An isoleucine sits at the heart of our site, on a largely helical surface where hydrophobic side chains are bordered by charged ones. It belongs to the target, an IMP dehydrogenase protein from Archaea.

Here is the target sequence: MPVSDLARSDVVTAQPDTPVPDLAETMDEGDVGSVVITDGETPVGIVTDRDLAIRVVSEERDPTATTAADVMTEDLKTIEADAGFYEATNLMSESSVRRLPVTDGGELAGIVTADDLTELIADEEQQLASTIRAQRPAY

We start from this 63-residue minibinder, which meets the site with its first two helices: SNEEMMRARAKGRIEMINFLLRVDPGTEMGQKLRRILEELMELFPDDPEIQQMVRDVLRKYFQ

Folding the sequences together gives this model.
Amino acid sequence: MPVSDLARSDVVTAQPDTPVPDLAETMDEGDVGSVVITDGETPVGIVTDRDLAIRVVSEERDPTATTAADVMTEDLKTIEADAGFYEATNLMSESSVRRLPVTDGGELAGIVTADDLTELIADEEQQLASTIRAQRPAY
Amino acid sequence: SNEEMMRARAKGRIEMINFLLRVDPGTEMGQKLRRILEELMELFPDDPEIQQMVRDVLRKYFQ
């Protein structure tokens, strides 16, 4: 089952030159904790609300003079739309990330999160448990 | 067989759960993953590999 079946296609995005206050406003308006930074249709980074707290506030940088490119993830990990859920969870674990932009031909097509995968696993295991119990004799 | 397939699927899910727990899903989602692991132990009570895999993950993250 490909990650594209689970991925959210309504990804909140911003440009690399977006000032930090505008990023924070975008997060608030979109009710999201992260924003994917795109160059054209290509994902090039992610900025989280934690990044803003640490890389701007804790480091005492001027928010109005700081951009998405200045604070975004340096080594963006992405996953292809036709990849499986096992590959997604393994990549999240290996890379210590909780979100992966989903690409189709190198272009942003969605986002998948660790929480999305957790809920999918929970839903599927309820179905698996019912199937197993139905197939086994009661004795 | 269907039983062999279900056991392989369960083992893959335990590995995926281990990966997800490593990235710290928070209290609510972590408890959901814990409950799934415990249910897998109940569904395969005579499979020593599944039992050991679940115990290892529970010990690592939920002591």

Every structure here is computed rather than measured, as is every verdict on whether binding rises, falls or holds. Each design is made from the best so far, which we call the incumbent.

We begin with L43E. In the binder's second helix, Leu43 rests against the target's Ala129, Ile132 and Arg133, and its backbone hydrogen-bonds to Arg136. The variant is predicted to bind far less avidly than the incumbent. It has no reliable placement on the target, plausibly because a charge is costly beside alanine and isoleucine. We keep leucine.

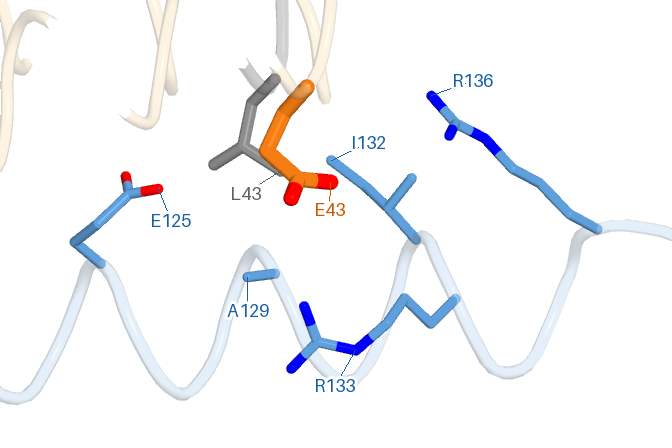
L43E, with the old side chain gray, the new one orange, and target residues including Ala129, Ile132 and Arg133 blue. In every panel, a dashed line is a polar contact in that particular model; the text follows the consensus of the predictions, so the two can differ.

M16L takes us to the first helix, where Met16 nestles among the target's Phe85, Tyr86, Thr89 and Ile121. The mutation appears severely detrimental to predicted binding. No convincing complex emerges. Leucine is also hydrophobic, so its shorter, branched shape may be the trouble. Methionine stays.

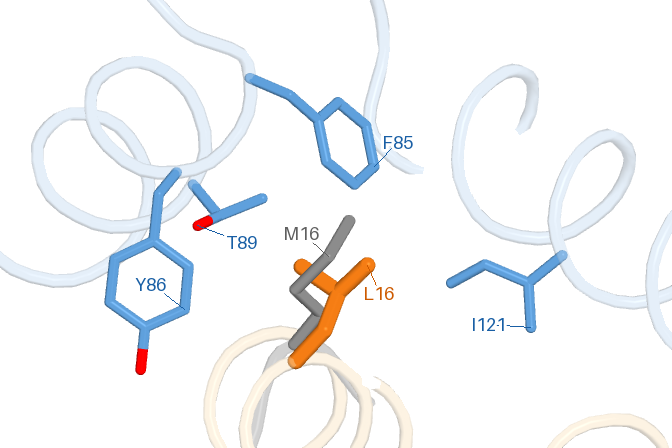
M16L among the target's Phe85, Tyr86, Thr89 and Ile121.

Next door, I17K replaces an isoleucine that touches the target's central Ile121. Here, computed binding is far weaker than the incumbent's. The binder's position becomes uncertain, perhaps because lysine brings a charge into a hydrophobic contact. We keep isoleucine.

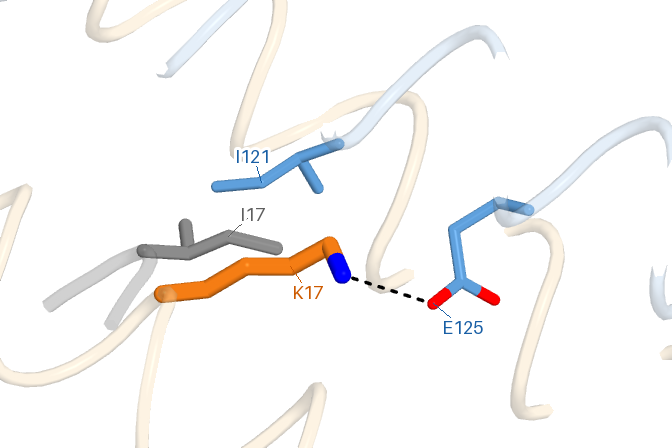
I17K near the target's Ile121 and Glu125.

L20Y changes a leucine seated against the target's Thr89, Ala114 and Leu117. This variant is expected to bind much less avidly than the incumbent, and we drop it. Its contacts cannot be trusted, but tyrosine is probably too bulky for the space.

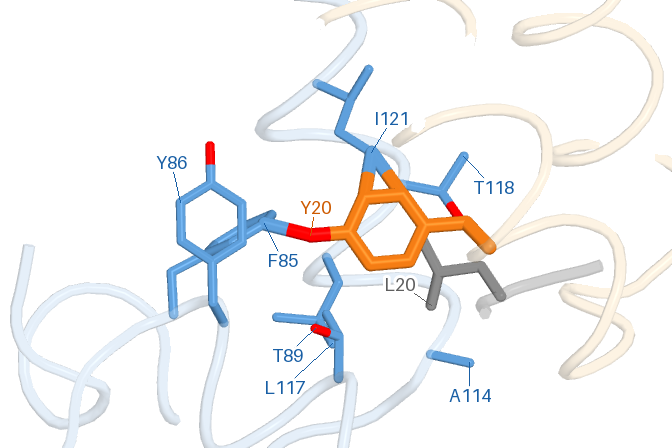
L20Y facing the target's Thr89, Ala114 and Leu117.

L20I swaps the same leucine, with the same neighbors, for its isomer. The mutation appears inconsequential for predicted binding, so the incumbent stands. Ile20 meets the target's Phe85, Leu117 and Ile121. Elsewhere, binder Arg22 gains a hydrogen bond to target Asn90, while binder Glu15 loses hold of target Tyr86. A hydrophobic residue of similar size seems to be accommodated.

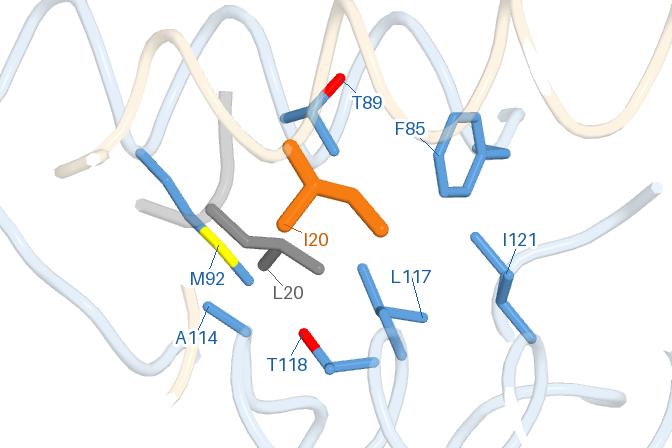
L20I with the target's Phe85, Leu117 and Ile121.

With L20N, an amide replaces that leucine beside the target's Thr89, Ala114 and Leu117. Modelled binding is far weaker than the incumbent's. No dependable arrangement is found, which suggests that this hollow needs hydrophobic character as well as a suitable size. Leucine remains.

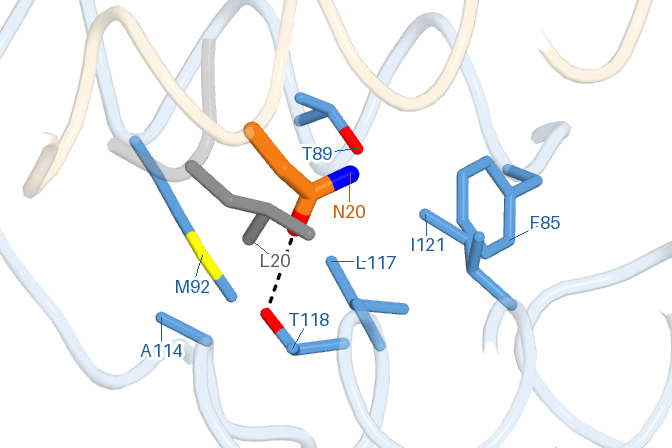
L20N beside the target's Thr89, Ala114 and Leu117.

M16V returns to the methionine lying against the target's Phe85, Tyr86, Thr89 and Ile121. The variant is predicted to bind far less avidly than the incumbent, and is set aside. We have no secure structure to inspect, but valine may lack the reach, and its early branching suits helices poorly.

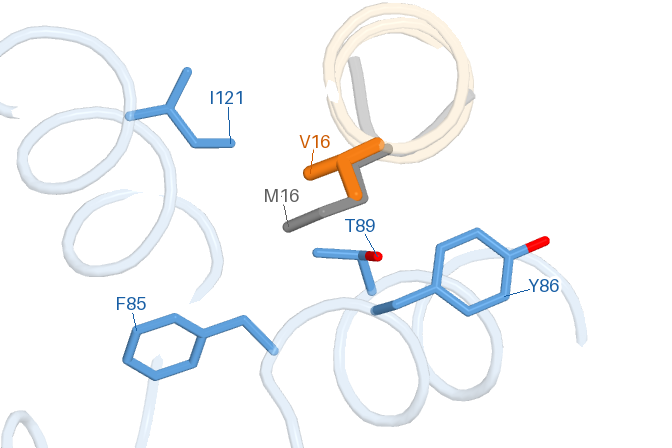
M16V amid the target's Phe85, Tyr86, Thr89 and Ile121.

M16N puts a polar side chain in place of that methionine, by the same aromatic rings. It appears detrimental to computed binding, so Met16 stays. Asn16 still reaches the target's Phe85 and Ile121 but loses Tyr86 and Thr89. Notice that it suffers less than leucine or valine: methionine's length and flexibility may matter more than hydrophobicity alone.

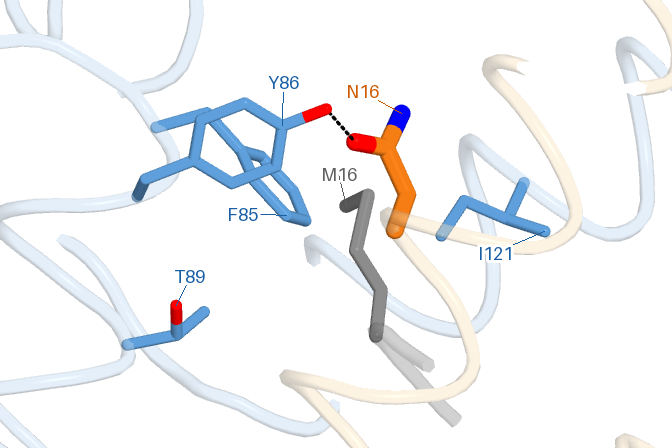
M16N with the target's Phe85, Tyr86, Thr89 and Ile121.

E15R reverses the charge of Glu15, which leans on the target's Tyr86 and hydrogen-bonds to it. Predicted binding is much weaker than the incumbent's. The binder cannot be placed with confidence, so we can only suspect arginine's length or charge. We keep glutamate.

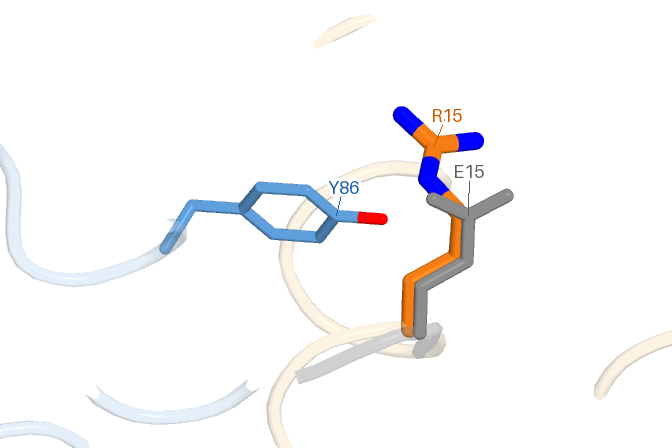
E15R beside the target's Tyr86.

Now consider R22L. Arg22 lies against the target's Ser93 and hydrogen-bonds to its backbone. The variant is expected to bind less avidly than the incumbent. Leu22 only grazes that serine, and its side chain cannot donate a hydrogen bond, which likely explains the loss. Arginine stays.

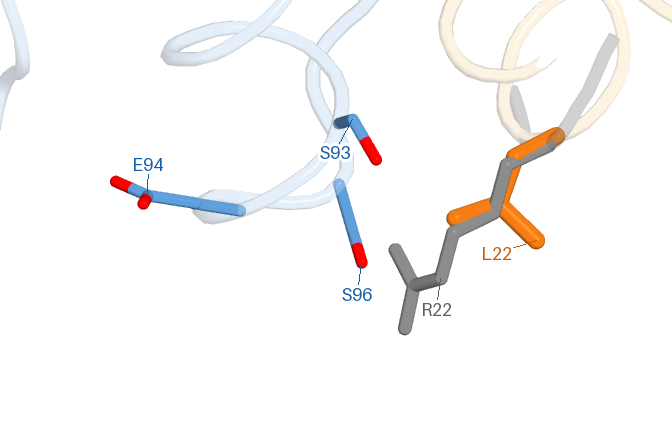
R22L near the target's Ser93, Glu94 and Ser96.

Back in the second helix, E39I replaces a glutamate that forms a salt bridge with the target's Arg133. The mutation appears detrimental to modelled binding, and we discard it. Ile39 scarcely reaches the target's Glu125 and Ala129, and binder Glu3 loses its bridge to target Arg136. We seem to trade charge pairing for very little packing.

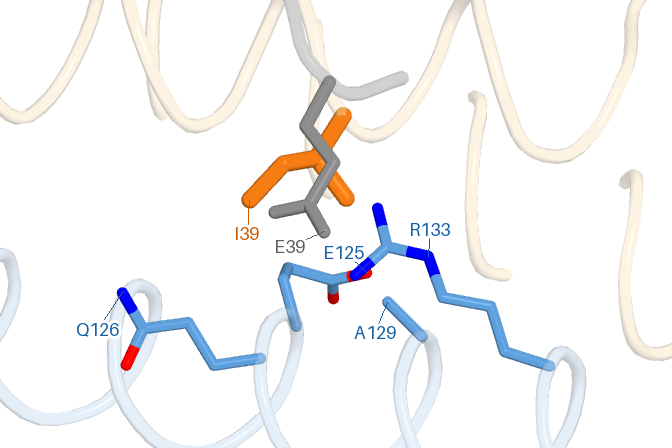
E39I with the target's Glu125, Ala129 and Arg133.

L43Q revisits the leucine touching the target's Ala129, Ile132 and Arg133. Its computed binding is far weaker than the incumbent's, so leucine stays. Again the complex is uncertain. Since glutamine is neutral, charge alone probably does not explain the glutamate result; both remove a hydrophobic contact.

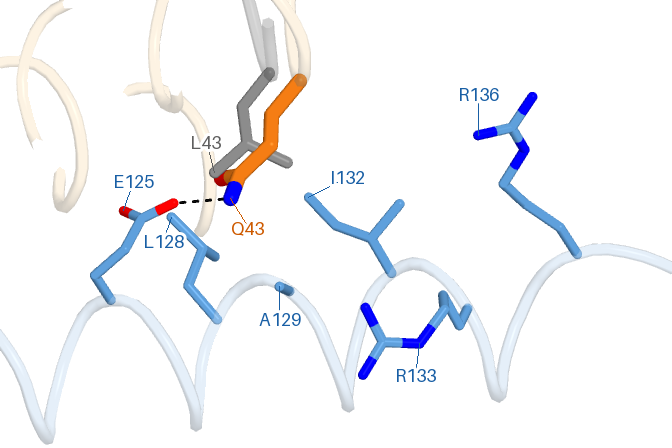
L43Q near the target's Ala129, Ile132 and Arg133.

L43W offers those same neighbors a large aromatic ring instead of leucine. The variant is predicted to bind much less avidly than the incumbent, and is dropped. It yields no trustworthy complex. Taken together, the substitutions here suggest a need for a compact hydrophobic side chain.

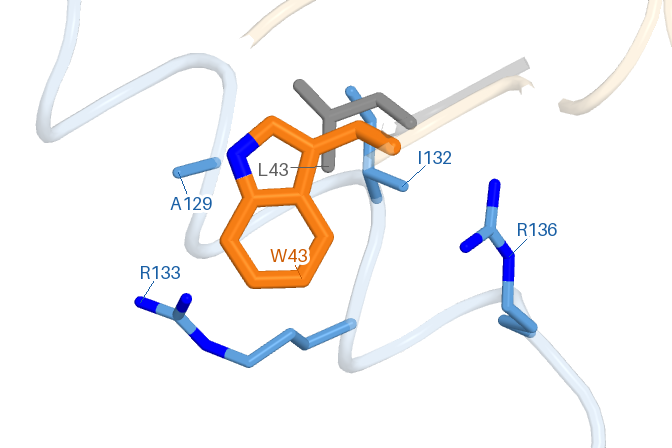
L43W beside the target's Ala129, Ile132 and Arg133.

F19N changes a first-helix phenylalanine spread across the target's Tyr86, Thr89, Asn90 and Ser93. The mutation appears beneficial to predicted binding, and this design becomes the incumbent. Asn19 gives up the tyrosine, keeps the other neighbors, and hydrogen-bonds to Thr89 and Asn90. An amide probably suits this polar patch better than a hydrophobic ring. Meanwhile, binder Glu15 loses its hydrogen bond to target Tyr86.

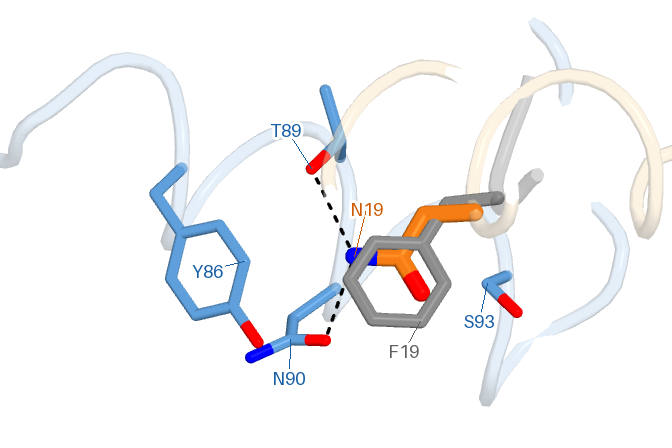
F19N facing the target's Tyr86, Thr89, Asn90 and Ser93.

On that background comes E39Y. Glu39 still pairs with the target's Arg133, while pressing against its like-charged Glu125. Modelled binding is weaker than the incumbent's, so glutamate remains. Tyr39 touches target Ala129 and hydrogen-bonds to Arg133, apparently a poor substitute for the salt bridge.

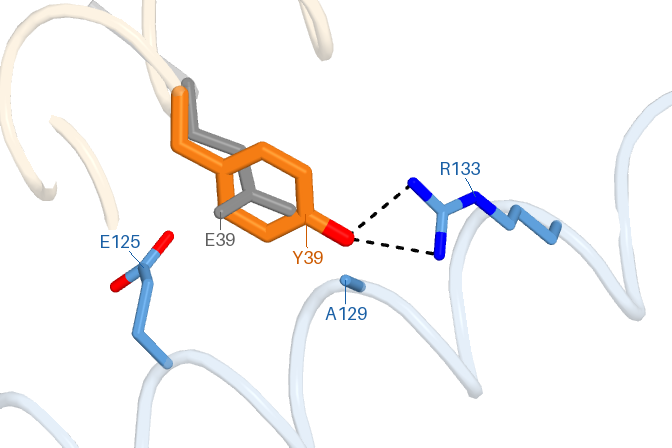
E39Y among the target's Glu125, Ala129 and Arg133.

E15N shortens and neutralizes a glutamate that now only brushes the target's Tyr86. The variant is expected to bind about as well as the incumbent, which we retain. Asn15 makes similarly slight contact. Negative charge seems dispensable here, so the earlier arginine result may reflect what arginine adds.

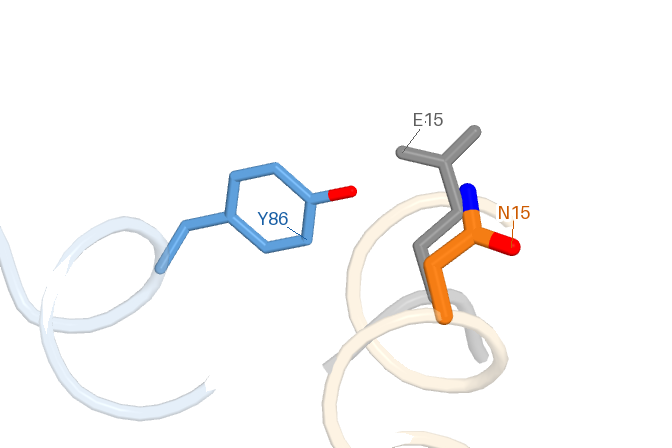
E15N next to the target's Tyr86.

R13E reverses the charge of Arg13, which rests on the target's Ile121 and forms a salt bridge with its Glu124. The mutation appears beneficial to computed binding, and we carry it forward. Glu13 still touches Ile121, but now sits near the like-charged Glu124. Farther away, binder Asp24 exchanges a backbone hydrogen bond with target Arg98 for packing against it. These contacts do not readily explain the gain.

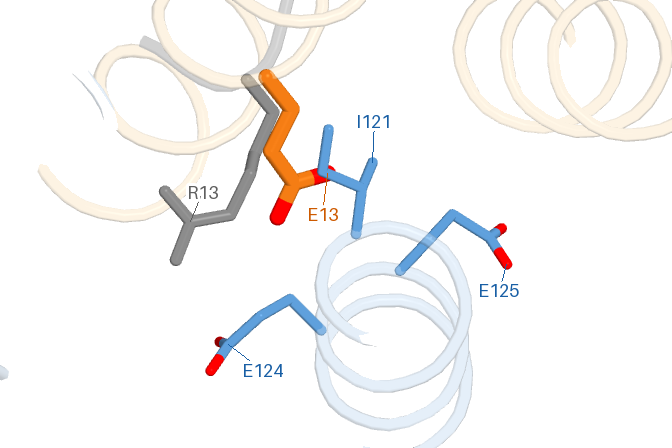
R13E with the target's Ile121, Glu124 and Glu125.

The best design overall is therefore R13E+F19N, with a confidently modelled interface and far better predicted binding than the start.

Its sequence is: SNEEMMRARAKGEIEMINNLLRVDPGTEMGQKLRRILEELMELFPDDPEIQQMVRDVLRKYFQ

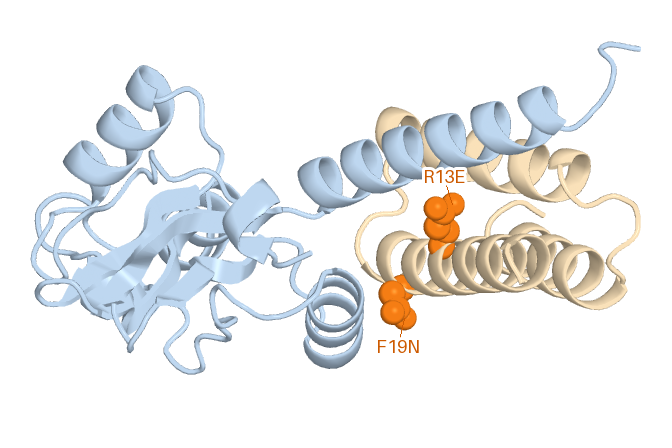
The whole final complex, with the target pale blue, the binder pale orange, and the R13E+F19N side chains as orange spheres.

So what does this target want? The predictions favor a closely fitted hydrophobic core. On the binder's first helix, that means flexible methionine at 16 against the target's Phe85 and Tyr86, isoleucine at 17 against its Ile121, and leucine or isoleucine at 20 against its Leu117. On the second helix, it means leucine at 43 against the target's Ala129 and Ile132.

Around that core, they favor polar binder residues: asparagine at 19 to hydrogen-bond with target Thr89, glutamate at 13, arginine at 22 and glutamate at 39. The reasons for the last three are less secure, since the final model shows no salt bridge or hydrogen bond to the target for any of them. Position 15 accepts glutamate or asparagine.

The predictions discourage shortening Met16, putting polar or large aromatic side chains at 20 or 43, introducing positive charge at 15 or 17, and exchanging the charged residues at 22 or 39 for more hydrophobic ones.